# A nanobody against microsporidian D-aminoacyl-tRNA deacylase

This nanobody covers a mostly helical surface of D-aminoacyl-tRNA deacylase from Microsporidia, where charged and hydrophobic side chains mingle beside a short stretch of loop. All structures and binding effects described here are computed, not measured.

Target sequence: MKVVLQRVKAADVYHEKKSIATIKNGYVLLVGIGKNDTQITIEKMVTKILKYKLFENWKKNIVDKNFEILVLSQFTLFAKFNGNKPDFHDARSHEEAKEHFLQAIETFKSLYDEDKIKNGIFGVHLEIELVNDGPVTIIKEF

Starting nanobody: QVQLVESGGGLVQAGGSLRLSCAASGSIDKFNAMGWYRQAPGKQRELVAAIKAKDKYKYADSVKGRFTLSRDNAKNTVYLQMNSLKPEDTAVYYCNVFLLLRYWGQGTQVTVSS

Predicted starting complex, target first:
Amino acid sequence: MKVVLQRVKAADVYHEKKSIATIKNGYVLLVGIGKNDTQITIEKMVTKILKYKLFENWKKNIVDKNFEILVLSQFTLFAKFNGNKPDFHDARSHEEAKEHFLQAIETFKSLYDEDKIKNGIFGVHLEIELVNDGPVTIIKEF
Amino acid sequence: QVQLVESGGGLVQAGGSLRLSCAASGSIDKFNAMGWYRQAPGKQRELVAAIKAKDKYKYADSVKGRFTLSRDNAKNTVYLQMNSLKPEDTAVYYCNVFLLLRYWGQGTQVTVSS
């Protein structure tokens, strides 16, 4: 599982020019689901993301701050280039990746305040507007 | 590995009360979440009540005001007090906890007769 975390002051997600999700302070979390990822991989990712101390000079986690998480599916994190065209063969199939994406959302809501967890629409074109806070951008593999 | 032992289920008349208990093999003050789910025949498993991060309590709308979730850290036990029981509360009740991973109890049957 490949994850890109951006610490944000605000983020908005648009589908067909309509806002579908909005957060203030917190994380935009881009989640790429690989062929070998399981429910165990998801549970480890969620538990660790919630515990990372990325606020107040690396002293407080997102739960301490009561901040929001916007979870987005991002299979392009598995991009490989053997030329100028990307290949995504290490990404999980569309149907299985959708299931794991929904499981990630449910797992976040199970451990944290469900009102603080927002998500995008799987498998559609989205436009994302955000203000990165720092900037702080973290790449993690699970 | 977390082991969970559920007790307190049974048959009760509508309007009655039951108290479910879930004894954990480890210290419950280290869990990231703990609580109860239920599954009626032919339905999906649903959240009943949970204690989440920062001791935030969450209840399903269908049980608010009737059910009370509590814990005893000294006994490593999570309780669900179920009052004013309705036939719609009939289900298998599962203890659920989250340390690094999610763990489930085997379930206890609650049957509410009219």
């Amino acid at each position: 599982m490949k994850v890109v975390l951006q610490r944000v002051k605000a983020a908005d997600v648009y589908h067909e020019k309509k806002s579908i999700a909005t957060i203030k302070n917190g994380y935009v979390l881009l989640v790429g689901i690989g062929k070998n990822d399981t429910q165990i991989t998801i549970e480890k990712m969620v538990t660790k993301i919630l515990k990372y101390k990325l606020f107040e000079n690396w002293k407080k986690n997102i739960v301490d701050k009561n901040f929001e998480i916007l979870v987005l599916s991002q299979f392009t994190l598995f991009a490989k280039f053997n030329g100028n065209k990307p290949d995504f063969h290490d990404a999980r199939s569309h149907e299985e990746a959708k299931e794991h994406f929904l499981q990630a959302i449910e797992t976040f809501k199970s451990l944290y305040d469900e009102d603080k967890i927002k998500n995008g629409i799987f498998g559609v074109h989205l436009e994302i507007e955000l203000v990165n806070d720092g900037p702080v951008t973290i790449i993690k593999e699970f | 590995q977390v082991q969970l032992v559920e007790s307190g289920g049974g048959l009760v008349q509508a309007g009655g009360s039951l108290r479910l208990s879930c004894a954990a093999s480890g210290s419950i003050d280290k869990f990231n979440a703990m609580g109860w789910y239920r599954q009626a025949p032919g339905k999906q498993r649903e959240l009943v009540a949970a204690i989440k991060a920062k001791d935030k309590y969450k209840y399903a709308d269908s049980v608010k005001g009737r059910f009370t979730l509590s814990r005893d850290n000294a006994k490593n036990t999570v309780y669900l007090q179920m009052n004013s029981l309705k036939p719609e509360d009939t289900a298998v009740y599962y203890c659920n906890v989250f340390l690094l991973l999610r763990y489930w109890g085997q379930g206890t049957q609650v049957t509410v007769s009219s």

The binder makes contact through CDR1, CDR2 and CDR3. Numbering is sequential along each chain rather than by an antibody scheme.

## N32Q

Binder Asn32, in CDR1, hydrogen-bonds to target Lys51. In the N32Q variant, the predicted interaction is weakened, and no reliable pose emerges. Glutamine keeps the amide but adds a methylene, so reach may matter here.

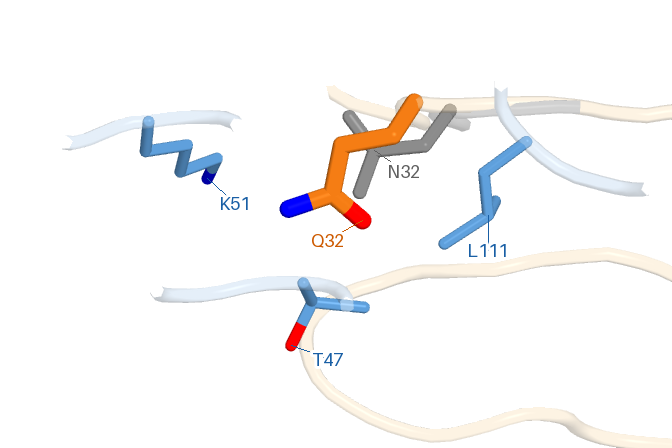
N32Q near target Thr47, Lys51 and Leu111, with the old side chain gray, the new one orange and target residues blue. Throughout, dashed lines are the polar contacts of just the one model drawn; the text goes by what most predictions agree on, which may be fewer bonds.

## L101E

In CDR3, Leu101 rests against target Ile40 and Lys44. Once L101E is in the sequence, expected affinity is about the same. Glutamate forms a salt bridge with Lys44, but the leucine's packing goes, as does that of binder Leu100 on target Thr47. Gain and loss plausibly cancel, and the starting sequence remains the working design.

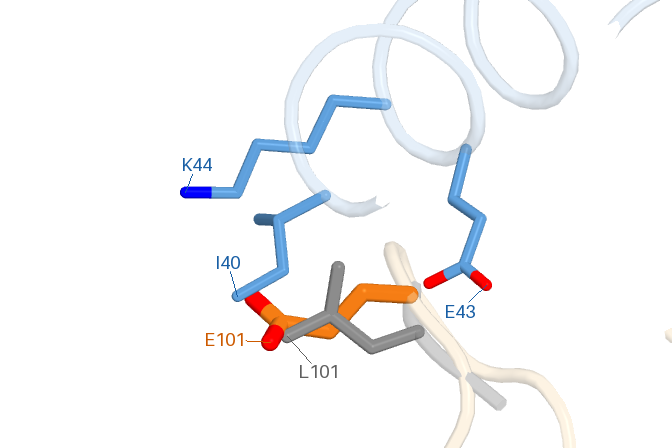
L101E beside target Ile40, Glu43 and Lys44.

## A53S

Ala53, in CDR2, touches target Val63. Variant A53S is modelled as a poorer binder and cannot be placed with confidence. A hydroxyl may be unwelcome against this nonpolar surface.

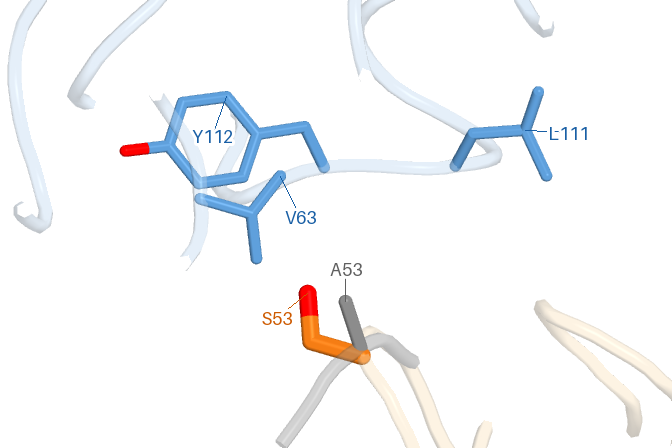
A53S laid onto the earlier design's pose, with target Val63, Leu111 and Tyr112.

## F98W

Phe98, in CDR3, lies against target Glu43, Thr107 and Leu111. The binder with F98W is a stronger predicted hit than the working design. Tryptophan keeps those contacts, reaches target Ser110 and hydrogen-bonds to target Thr47. Its larger ring and indole NH seem to outweigh a cost at binder Arg102, which loses its salt bridge to target Glu106 and hydrogen bond to Ser110. F98W is carried forward.

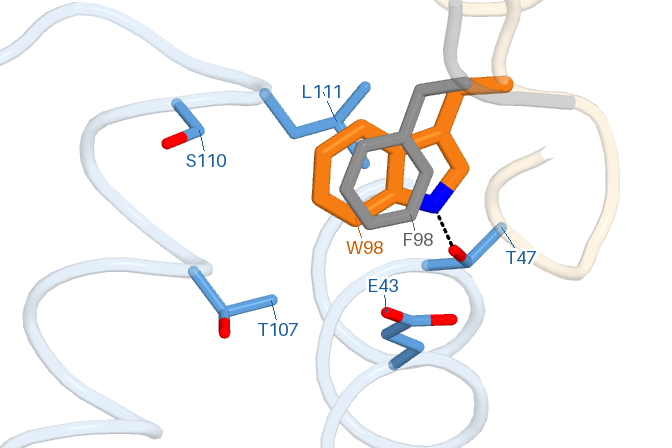
F98W among target Glu43, Thr47, Thr107, Ser110 and Leu111.

## L100F

CDR3's Leu100 nestles against target Lys44, Thr47 and Lys48, and its backbone hydrogen-bonds to Thr47. With L100F applied, predicted binding is greatly reduced. No dependable pose is found, perhaps because a rigid ring cannot fit where the branched chain does.

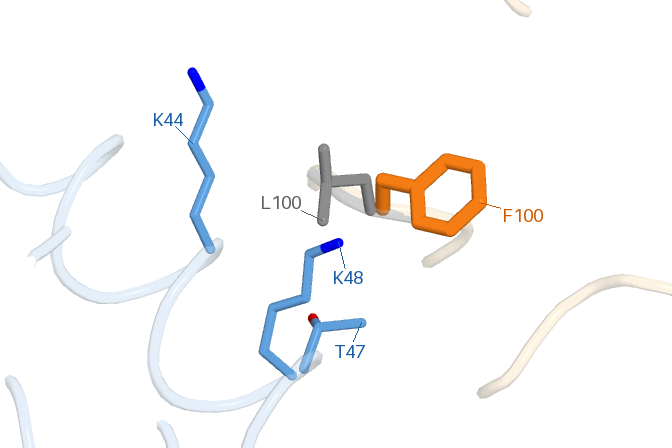
L100F with target Lys44, Thr47 and Lys48.

## K56F

Lys56, in CDR2, forms a salt bridge with target Asp113. In the calculation, K56F appears to compromise binding. The ring lies against Asp113, and binder Lys52 gains contact with target Leu111, but this packing probably cannot replace a charge pair.

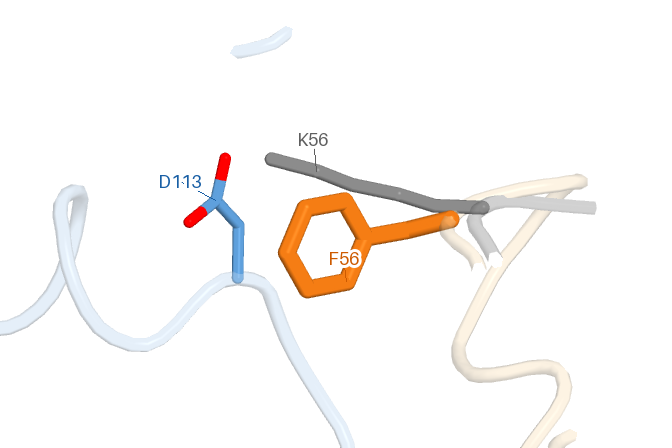
K56F next to target Asp113.

## N32D

This substitution turns Asn32, the CDR1 hydrogen-bond partner of target Lys51, into an acid. In the N32D variant, the modelled interaction is weakened. Aspartate makes a salt bridge with Lys51, and binder Arg102 regains its hydrogen bond to target Ser110. However, binder Trp98 loses packing on Ser110, and binder Leu100 on target Lys44 and Thr47. The charge pair may come at the expense of CDR3's fit.

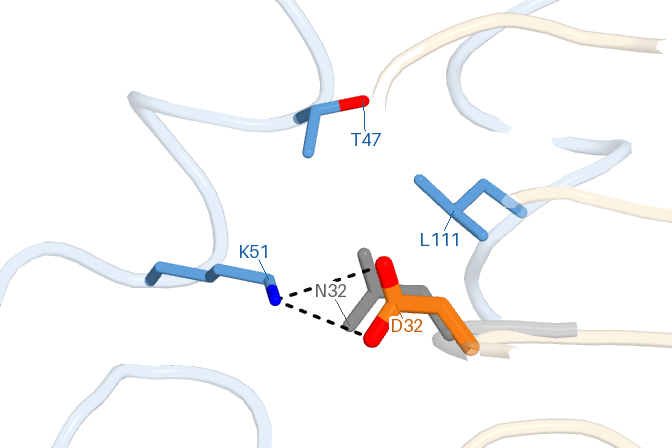
N32D near target Thr47, Lys51 and Leu111.

## L100Y

Tyrosine replaces the CDR3 leucine that contacts target Lys44, Thr47 and Lys48. Once L100Y is in the sequence, computed affinity is far lower. As with phenylalanine, the pose is uncertain, suggesting that this site accommodates aromatic rings poorly, with or without a hydroxyl.

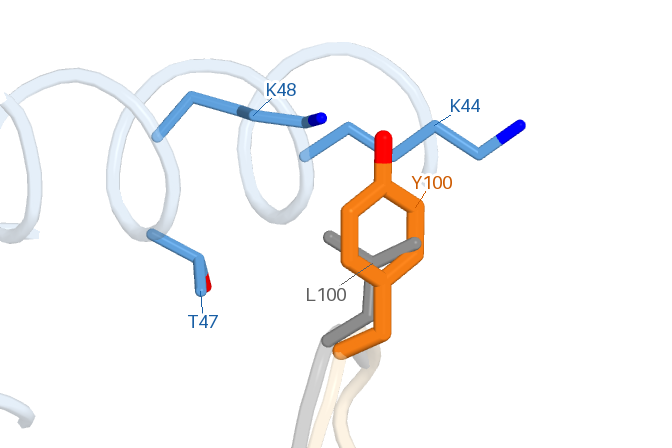
L100Y beside target Lys44, Thr47 and Lys48.

## L100G

Glycine removes the Leu100 side chain from those same target residues. Variant L100G is predicted to be a severely compromised binder. There is no trustworthy pose to inspect, but lost packing and a floppier CDR3 are both plausible causes.

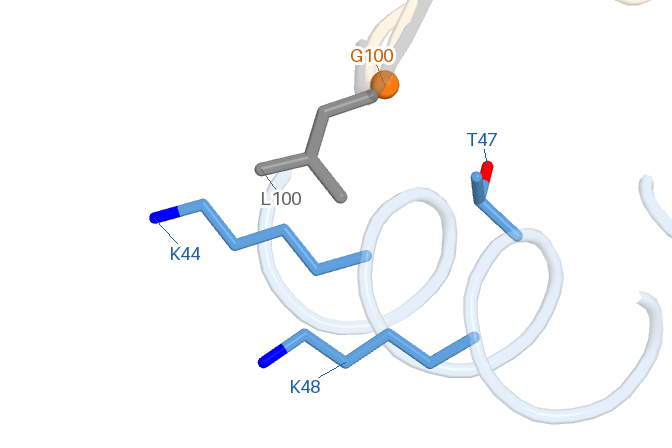
L100G with target Lys44, Thr47 and Lys48.

## A53L

In CDR2, Ala53 offers just a methyl group to target Val63. The binder with A53L is predicted to be stronger than the working design. Leucine reaches target Leu50, Val63 and Leu111, and its backbone hydrogen-bonds to that of Leu111. Binder Lys52 also gains contact with Leu111. Fuller coverage of a hydrophobic patch is the likely reason, consistent with serine's poor showing. A53L joins F98W in the working design.

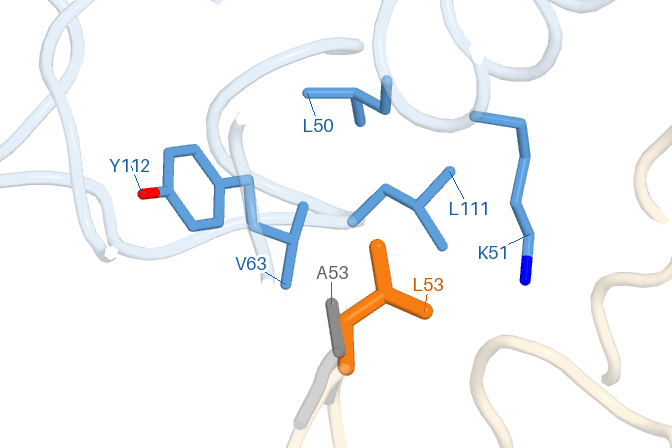
A53L among target Leu50, Lys51, Val63, Leu111 and Tyr112.

## L100S

A small polar residue replaces Leu100, which still lies against target Lys44, Thr47 and Lys48. With L100S applied, binding is expected to be reduced. Serine keeps only the backbone hydrogen bond to Thr47, and binder Leu53 loses touch with target Leu50. The backbone bond alone seems insufficient without leucine's packing.

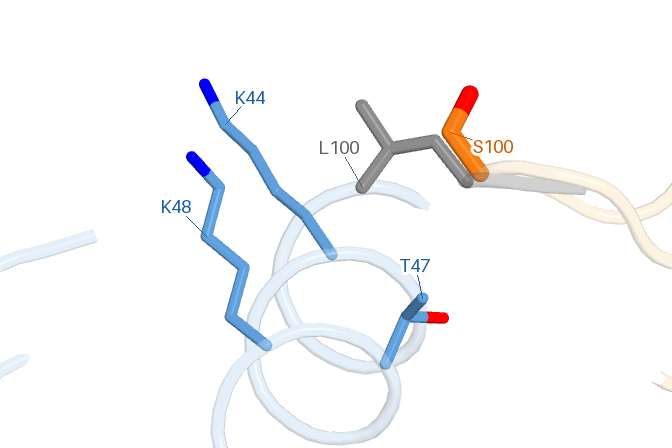
L100S near target Lys44, Thr47 and Lys48.

## L100G revisited

The Leu100 side chain, packed against target Lys44, Thr47 and Lys48, is now removed with binder Leu53 present. By computation, L100G appears to compromise binding severely. The backbone bond to Thr47 survives, and binder Lys52 gains a hydrogen bond to the backbone of target Tyr112. However, binder Asn32 and Leu53 lose their hydrogen bonds to target Lys51 and Leu111, and binder Lys56 its packing on target Asp113. Leu100 may therefore help seat the other loops.

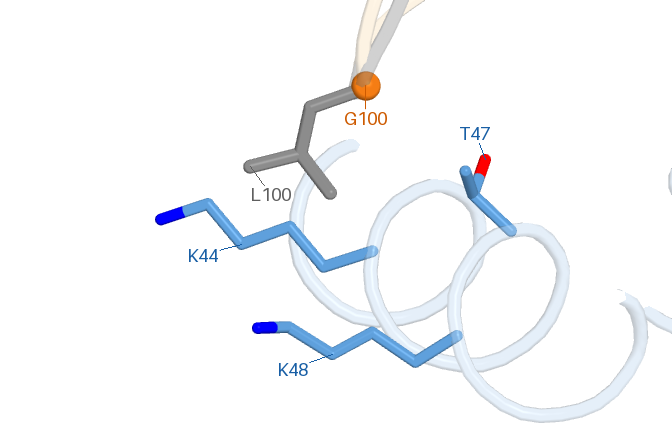
L100G beside target Lys44, Thr47 and Lys48.

## N32V

Valine replaces the CDR1 asparagine that hydrogen-bonds to target Lys51. In the N32V variant, the predicted interaction is much weaker. Valine touches target Leu111 instead, while binder Lys56, Trp98 and Arg102 lose packing on target Asp113, Ser110 and Glu43, respectively. Removing the polar link to Lys51 may loosen the wider interface.

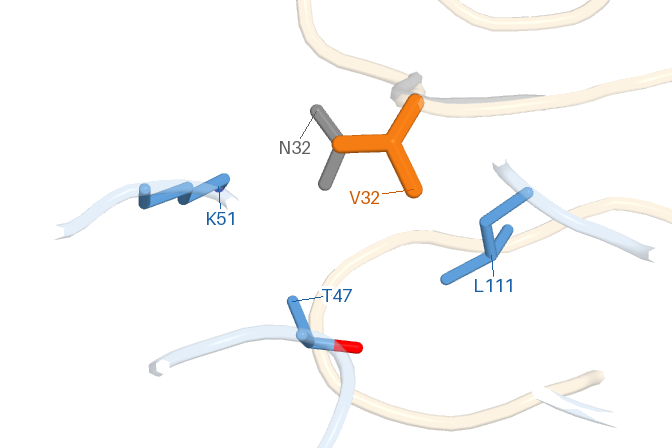
N32V with target Thr47, Lys51 and Leu111.

## L101I

CDR3's Leu101, against target Ile40 and Lys44, is exchanged for its isomer. Once L101I is in the sequence, predicted affinity is higher. Isoleucine keeps both contacts and adds target Glu43, with which binder Arg102 gains a salt bridge. Branching closer to the backbone probably fits this helix better. L101I is carried forward.

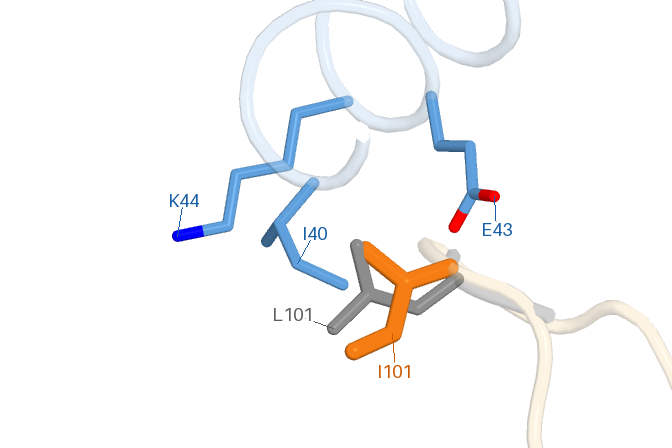
L101I beside target Ile40, Glu43 and Lys44.

## N32D revisited

Asn32, still hydrogen-bonded to target Lys51, becomes aspartate in the updated working design. Variant N32D is modelled as a poorer binder. The salt bridge to Lys51 forms again and binder Lys54 gains packing on target Asp64, but binder Trp98 again loses contact with target Ser110. That recurring loss may contribute, though the contacts do not fully explain the result.

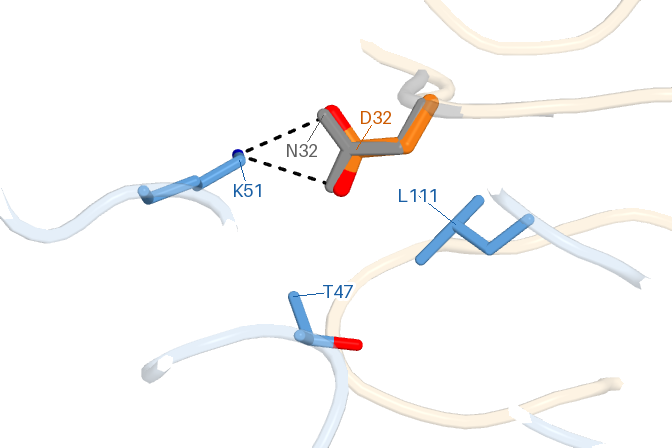
N32D with target Thr47, Lys51 and Leu111.

## The resulting design

The best design overall is F98W+A53L+L101I. Its modelled interface is confident, and it is predicted to bind far better than the starting nanobody.

Final sequence: QVQLVESGGGLVQAGGSLRLSCAASGSIDKFNAMGWYRQAPGKQRELVAAIKLKDKYKYADSVKGRFTLSRDNAKNTVYLQMNSLKPEDTAVYYCNVWLLIRYWGQGTQVTVSS

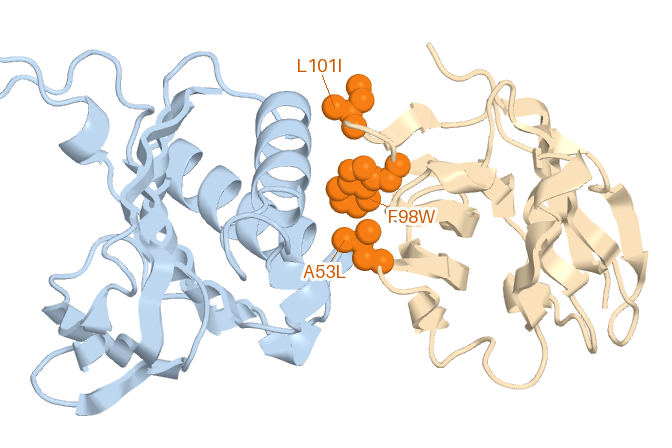
The whole final complex, with the target pale blue, the binder pale orange and the side chains changed by F98W+A53L+L101I as orange spheres.

## What this target wants from a binder

The predictions favor well-fitted hydrophobic side chains against the target's helices. In CDR3, that means tryptophan at 98, which both packs and hydrogen-bonds to target Thr47, leucine at 100 against target Lys44, Thr47 and Lys48, and isoleucine at 101. In CDR2, leucine at 53 covers target Val63 and Leu111.

Polar contacts complete the modelled interface. Binder Asn32 offers a short, neutral amide to target Lys51, and binder Lys56 pairs with target Asp113. Binder Lys58 and Arg102 pair with target Glu114 and Glu43, although no variant substitutes them.

The predictions disfavor aromatic or very small residues at 100, serine at 53, phenylalanine at 56, and longer, acidic or nonpolar replacements at 32. Placing an acid opposite a target lysine creates a salt bridge at both 32 and 101, yet improves predicted binding at neither.